The target was a bacterial dTTP/UTP pyrophosphatase, an enzyme that hydrolyzes nucleoside triphosphates. Its site for the binder comprised a helix, an exposed strand and several loops rich in charged residues.

Target sequence: MVLASRSPRRAELLSSAGIEFQIRVADVDEAVIPGEAPLEYVTRLAREKAAAVPASPDEIILGADTTVVVDGQILGKPEDAADASRMLRALSGREHQVITGVCVRRGDDVQAGAVTTTVWFRTMSEAEIAGYVASGEPMDKAGAYGIQGLAAQFIPRIDGSYANVVGLPVHLVCDLLEGL

The starting design was a 68-residue minibinder: MKRKFILILRQRTFSGKIFSFEFFDAVDWELKVENGRESFVVIYENGRRIIVYPEKGEEFIEVKVEER

Backbone model:
């Protein structure tokens, strides 16, 4: 199997599930299409990532994309520290959704799906936000946070899949692989 | 004309596992240090970039360039 993702977190989740794989990454334009719903966005990118990497017809390719949604707005990766702080203020003291699209393909056989998880943040002080942004942990993550690290102190509750919030709903990956 | 290559980044994750990431059709790469924080930048012909930030306990092990 080929994981078509640069995410070390997705690699860790697959490895921990006992799945053997190689990792190939290709350039994909991750811009949101105007009017695109968050579910459509992550599903489209999962498909595009799986399609973009070089592969033989016999190889199973896994693409995935994760986004954070609050008040109907997609929060991508922050552009800089100020943008990370803005995102964390938007998430502070309330719930948001994490949505991951998944695509598995072998040649022309394609299976895709998505998983949504609700995440609650406690209220964060400006000092807590500044300290977290200064750690650098936000910079390569949708919504400017990762649940596996320092942001765990801000998250009292989730409703859904922890693996989805990390970046790969492995249960959906397994279900989609059965449909190939 | 910039030459396209396969960039191989070996990275240790927080668990101590080492993964090899193969970036296809890269034309350049850069290791940056800003405010004591490392990042690895993969550069493509169209000017788009993939930026890799190591998390706490992670490190870049090796960078290799291979022809297609």
């Amino acid at each position: 199997m080929v994981l078509a993702s640069r995410s070390p977190r997705r690699a860790e989740l697959l490895s921990s599930a006992g799945i053997e794989f190689q990792i190939r990454v290709a350039d994909v334009d991750e811009a949101v299409i105007p009017g695109e719903a968050p579910l459509e966005y992550v599903t489209r990118l999962a498909r595009e990532k799986a399609a973009a990497v070089p592969a033989s017809p016999d190889e199973i390719i896994l693409g995935a994309d994760t986004t954070v949604v609050v008040d109907g707005q997609i929060l991508g990766k922050p552009e800089d520290a100020a943008d990370a702080s803005r995102m964390l203020r938007a998430l502070s003291g309330r719930e948001h959704q994490v949505i991951t699209g998944v695509c598995v393909r072998r040649g022309d056989d394609v299976q895709a799906g998505a998983v949504t998880t609700t995440v609650w943040f406690r209220t964060m002080s400006e000092a807590e936000i500044a300290g977290y942004v200064a750690s650098g942990e936000p910079m390569d993550k949708a919504g400017a946070y990762g649940i596996q690290g320092l942001a765990a102190q801000f998250i009292p509750r989730i409703d859904g899949s922890y693996a989805n919030v990390v970046g790969l709903p492995v249960h959906l990956v397994c279900d989609l692989l059965e449909g190939l | 004309m910039k030459r396209k290559f396969i960039l191989i980044l070996r990275q240790r994750t927080f668990s101590g596992k080492i993964f090899s990431f193969e970036f296809f059709d890269a034309v350049d790469w850069e290791l940056k240090v800003e405010n004591g924080r490392e990042s690895f930048v993969v550069i493509y012909e169209n000017g788009r970039r993939i930026i890799v930030y190591p998390e706490k306990g992670e490190e870049f092990i090796e960078v290799k360039v291979e022809e297609r």

All structures and effects on binding described here were computed, and none was measured in a laboratory.

The binder's second strand paired with the target's strand at Ile23 and Val25, while its third and fourth strands lay near target Arg6 and Asp27. Each mutant was made from the baseline, the best design up to that point. Substitutions always refer to the binder.

## Mutant 1: Phe21 to Ile, Tyr53 to Val

Binder Phe21 rested against target Arg6, Pro8 and Ile23, and Tyr53, in a loop, against target Met139 and Asp140. Changing them to Ile and Val was predicted to destabilize the complex severely. No reliable pose remained. Lost aromatic surface was a plausible cause, although the two substitutions could not be separated.

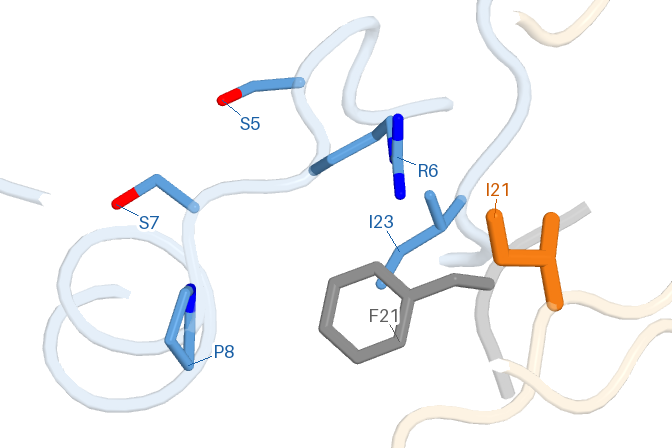
Phe21 to Ile near target Arg6, Pro8 and Ile23, with the old side chain gray, the new one orange and target residues blue. Here and below, any dashes link polar atoms that lie close in one sampled model; a bond that most other predictions lack is treated as absent in the text.

## Mutant 2: Phe21 to Gln

The same ring, lying on target Arg6, Pro8 and Ile23, was now replaced alone. The mutant ranked far worse and could not be placed with confidence. A flexible, polar amide probably could not cover this patch as a flat ring did.

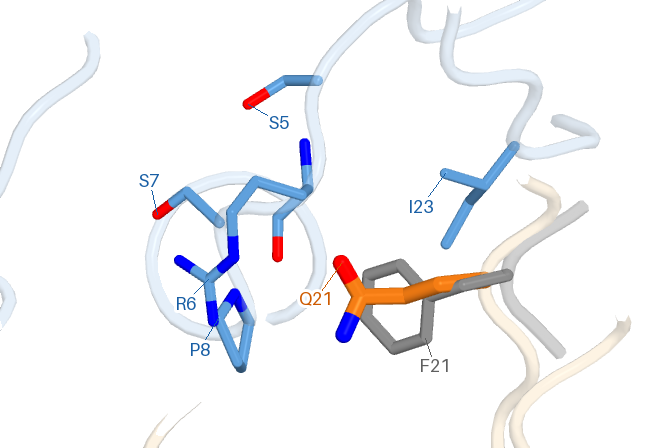
Phe21 to Gln, overlaid on the baseline pose, beside target Arg6, Pro8 and Ile23.

## Mutant 3: Arg48 to Tyr, Tyr53 to Asp

Arg48, on the fourth strand, formed a salt bridge with target Asp27 and touched Asp29; Tyr53 met target Met139 and Asp140. The predicted effect of replacing both was negative. Tyr48 hydrogen-bonded to the backbone of target Val28 but offered no charge, Asp53 only grazed target Asp140, and binder Arg37 lost its hydrogen bond to target Gly136. Either substitution may have suited these acidic loops poorly.

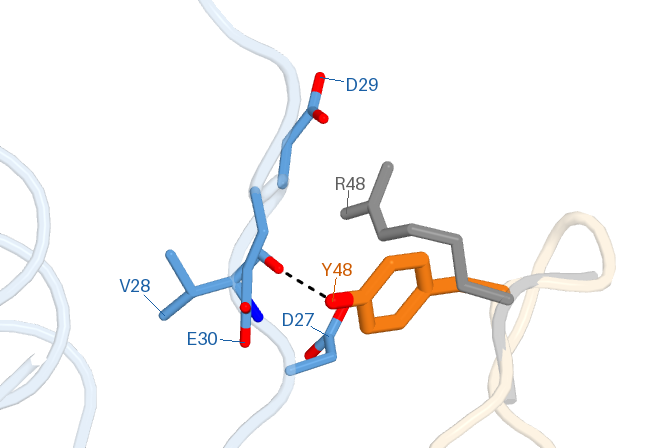
Arg48 to Tyr beside target Asp27, Val28 and Asp29.

## Mutant 4: Glu22 to Met

Glu22 paired through its backbone with target Ile23 and Val25. Methionine here was predicted to be highly damaging, leaving no dependable pose. Since methionine can make the same backbone bonds, the contacts did not explain the result.

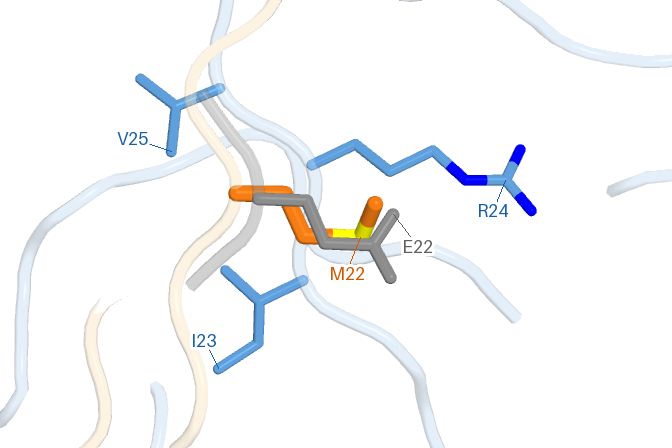
Glu22 to Met, overlaid on the baseline pose, along target Ile23, Arg24 and Val25.

## Mutant 5: Lys17 to Thr, Phe23 to Arg

On the second strand, Lys17 hydrogen-bonded to target Ser15, and Phe23 lay against target Arg6 and Val25. The double mutant ranked much worse, and its placement became uncertain. An arginine next to target Arg6 could have been repelled, but its effect was not isolated.

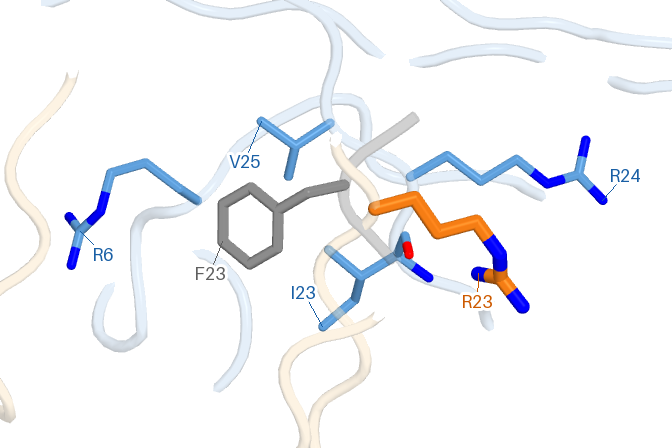
Phe23 to Arg, overlaid on the baseline pose, near target Arg6 and Val25.

## Mutant 6: Lys17 to Ser, Phe19 to Val

Lys17 reached target Ser15, while Phe19 nestled among target Ala11, Glu12, Ser15, Phe21 and Ile23. Shortening both had a strongly negative predicted effect. No convincing arrangement emerged. Valine was perhaps too small to span the target's helix and strand, though losing the lysine may also have mattered.

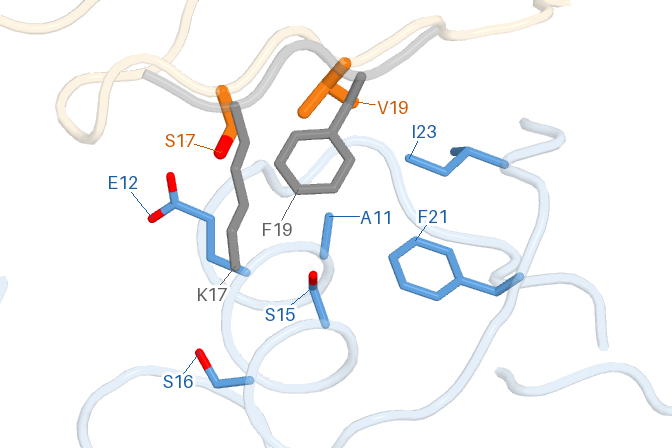
Phe19 to Val and Lys17 to Ser near target Ala11, Glu12, Ser15, Phe21 and Ile23.

## Mutant 7: Phe14 to Lys

Phe14, in a binder loop, leaned on target Glu12. Lysine was predicted to stabilize the complex, and this mutant became the baseline. The new side chain only brushed target Glu12, Glu137, Gln148 and Gly149. A positive charge may have suited these acidic surroundings better than a hydrophobic ring, even without a salt bridge.

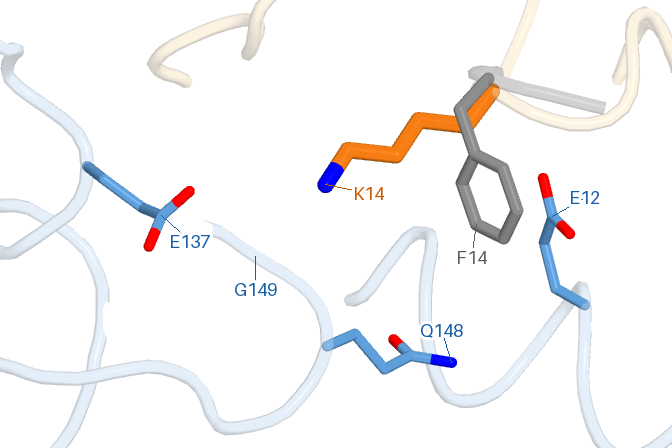
Phe14 to Lys among target Glu12, Glu137, Gln148 and Gly149.

## Mutant 8: Gln11 to Leu, Lys64 to Glu

Gln11, on the first strand, scarcely reached target Pro8, and Lys64, on the fifth, had no lasting contact with the target. Together the substitutions were predicted to be very damaging. The binder no longer had a well-defined position, a result that such sparse contacts could not account for.

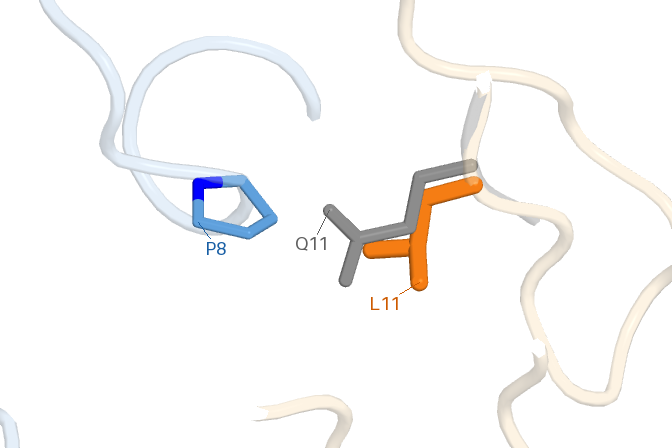
Gln11 to Leu, overlaid on the baseline pose, near target Pro8.

## Mutant 9: Ile50 to Asp

Ile50, on the fourth strand, lay against target Arg6. With aspartate the design ranked better, and the substitution was carried forward. Asp50 kept the contact and added a salt bridge, suggesting that this side of the arginine favored a polar partner over a hydrocarbon.

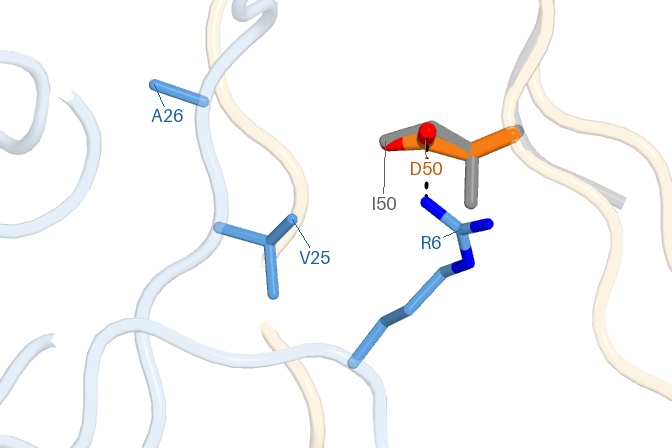
Ile50 to Asp beside target Arg6, Val25 and Ala26.

## Mutant 10: Lys17 to Ala, Phe21 to Glu

Lys17 still bonded to target Ser15, and binder Phe21 now covered target Arg6, Ser7, Pro8 and Ile23. Replacing both was predicted to destabilize the complex greatly, and no trustworthy pose resulted. Removal of the ring may have been sufficient, as it had been with glutamine.

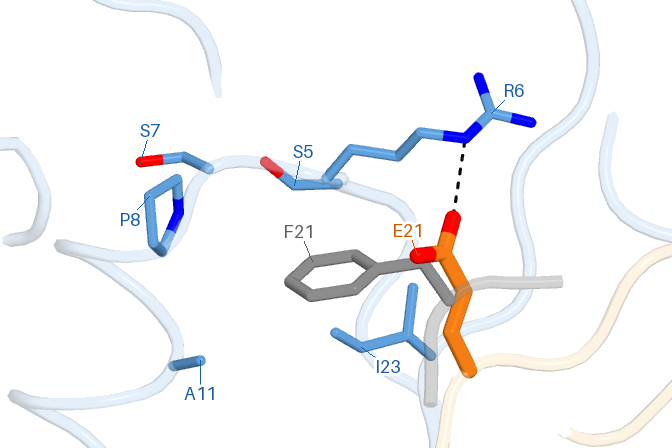
Phe21 to Glu near target Arg6, Ser7, Pro8 and Ile23.

## Mutant 11: Tyr44 to Phe

Tyr44, on the third strand, touched target Asp27. Removing its hydroxyl group had a negative predicted effect. Phenylalanine touched the same residue, so the contacts gave no clear reason; the hydroxyl may simply have been a better neighbor for a carboxylate.

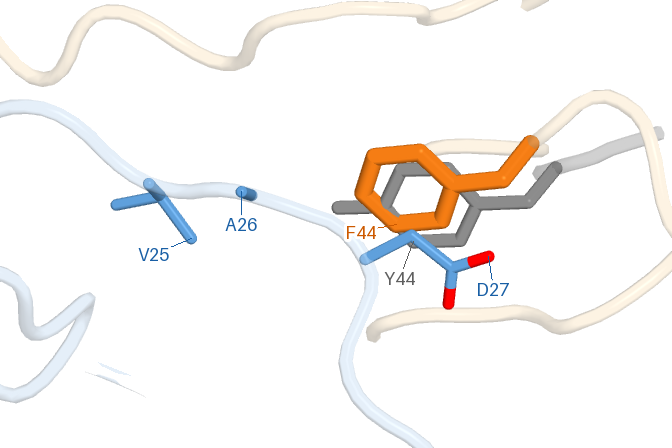
Tyr44 to Phe beside target Val25, Ala26 and Asp27.

## Mutant 12: Leu7 to Val, Thr13 to Met

On the first strand, Leu7 made no persistent target contact, whereas Thr13 touched and hydrogen-bonded to target Glu12. The pair of substitutions was predicted to be advantageous, and both entered the baseline.

Met13 lay across target Pro8 and Glu12. Binder Val52 gained contact with target Arg6, and binder Glu58 formed a salt bridge with target Arg9 while approaching the like-charged Glu12. Hydrogen bonds from binder positions 13, 15 and 17 were lost. Broader packing and the new salt bridge may have outweighed these losses, but neither substitution could be credited alone.

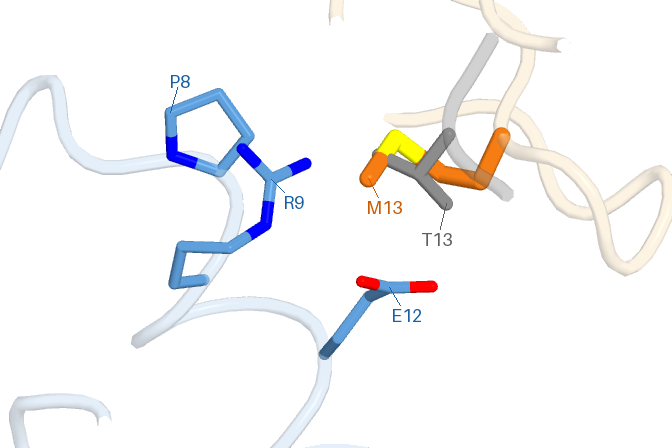
Thr13 to Met near target Pro8, Arg9 and Glu12.

## Mutant 13: Asn46 to Ser, Ile51 to Glu

Asn46, in a loop, hydrogen-bonded to target Asp27, and Ile51 made a backbone hydrogen bond with target Arg6. The mutant ranked about level with the baseline, which was retained. Both bonds survived, presumably because serine can also donate a hydrogen bond and the backbone interaction depended little on side chain 51.

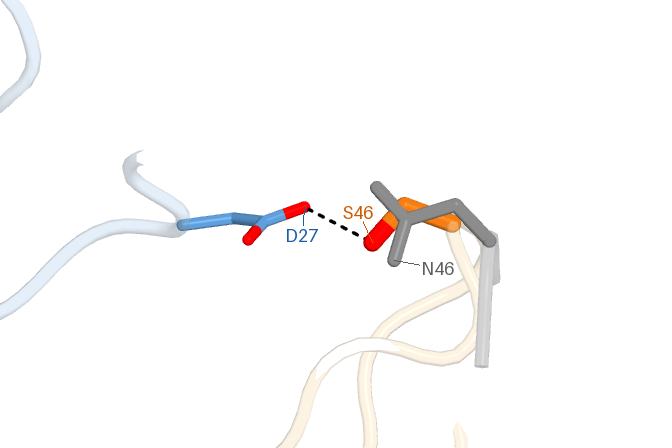
Asn46 to Ser beside target Asp27.

## Mutant 14: Arg48 to Lys

Arg48 by now formed salt bridges with both target Asp27 and Asp29. Lysine was predicted to destabilize the complex. It bridged only to Asp29, though it still touched Asp27, and binder Val52 lost contact with target Arg6. Arginine's broad guanidinium group was probably better able to engage both carboxylates.

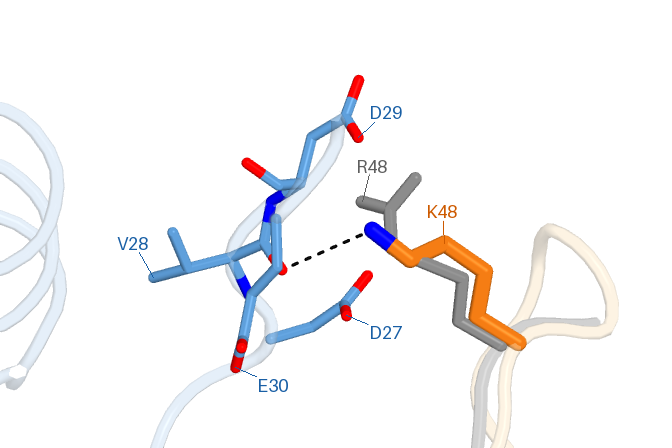
Arg48 to Lys beside target Asp27, Val28 and Asp29.

## Mutant 15: Asn35 to Tyr

Asn35 occupied a loop with no consistent target contact. The predicted effect of tyrosine was neutral, and the baseline stood. The ring reached target Met139, but this peripheral contact apparently added little.

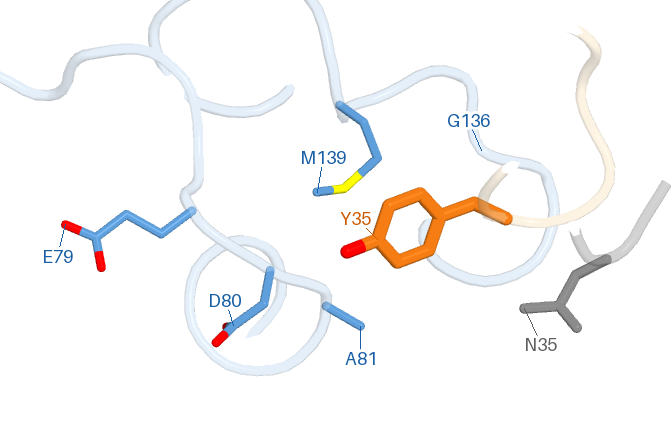
Asn35 to Tyr near target Gly136 and Met139, with the baseline binder overlaid on the new pose.

## Mutant 16: Asp50 to His

Asp50 formed a salt bridge with target Arg6 but also lay near the like-charged target Glu30. Histidine was predicted to be tolerated, without gain, and was not kept. It hydrogen-bonded to Arg6; binder Ile51 and Val52 lost their contacts with that residue, while Lys17 regained its bond to target Ser15. A polar partner for the arginine thus seemed sufficient, even without a negative charge.

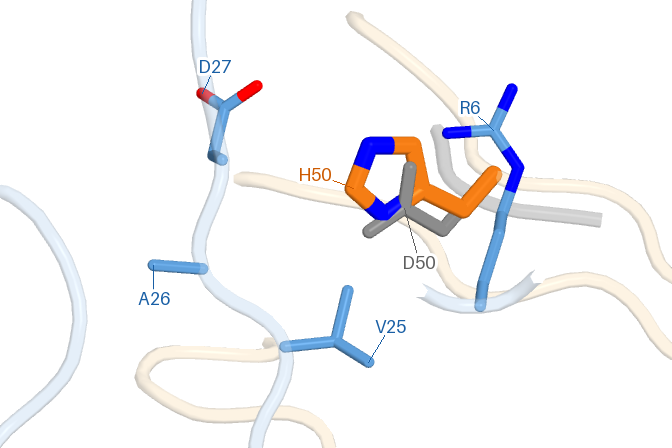
Asp50 to His near target Arg6, Val25 and Asp27.

## Mutant 17: Phe21 to Tyr

Binder Phe21 covered target Arg6, Ser7, Pro8 and Ile23. Adding a hydroxyl left the ranking essentially unchanged, so phenylalanine stayed. Tyr21 held on to Arg6 and Ile23 alone, and binder Met13 also parted from Pro8. Meanwhile, binder Lys17 bonded to target Ser15, and Glu22 formed a salt bridge with target Arg24. The aromatic ring appeared to be the feature that mattered.

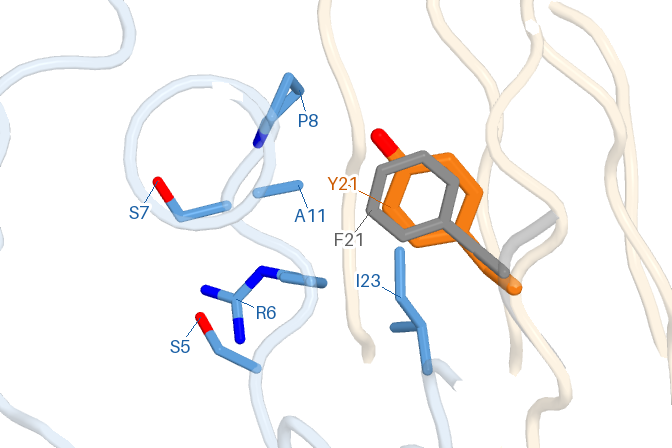
Phe21 to Tyr near target Arg6, Ser7, Pro8 and Ile23.

## The resulting design

The best design was mutant 12, which carried Leu7 to Val, Thr13 to Met, Phe14 to Lys and Ile50 to Asp. It ranked far better than the starting design, and its interface was predicted with confidence.

Final sequence: MKRKFIVILRQRMKSGKIFSFEFFDAVDWELKVENGRESFVVIYENGRRDIVYPEKGEEFIEVKVEER

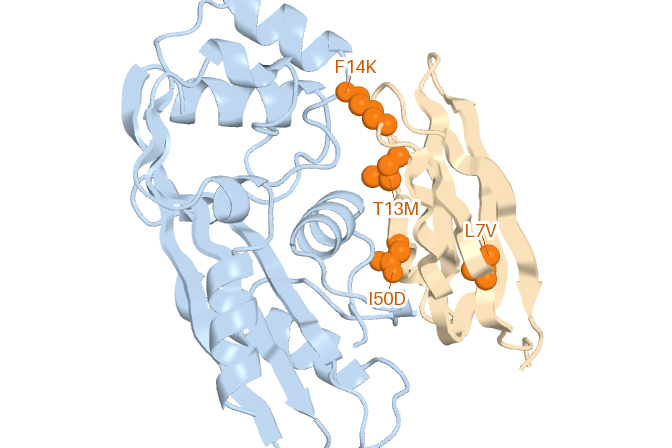
The final complex, with the target pale blue, the binder pale orange and side chains that differ from the start as orange spheres.

The predictions favored a binder strand paired with target Ile23 and Val25 through the backbone of positions 22 and 24, and flanked by aromatic side chains at 19, 21 and 23. The evidence was clearest at 21, where Phe or Tyr served; Phe19 and Phe23 were changed only alongside Lys17. Around this core, the preferred residues were Arg48 for target Asp27 and Asp29, Tyr44 and a small hydrogen-bond donor at 46 for Asp27, and Asp or His at 50 for target Arg6. Near target Glu12, Lys14 was favored, as was Met13 in combination with Val7.

The changes to avoid, by the same predictions, were removing rings from the pairing strand, replacing Glu22 with Met, and combining Leu11 with Glu64. Even the conservative substitutions Arg48 to Lys and Tyr44 to Phe were disfavored beside the target's acidic loop.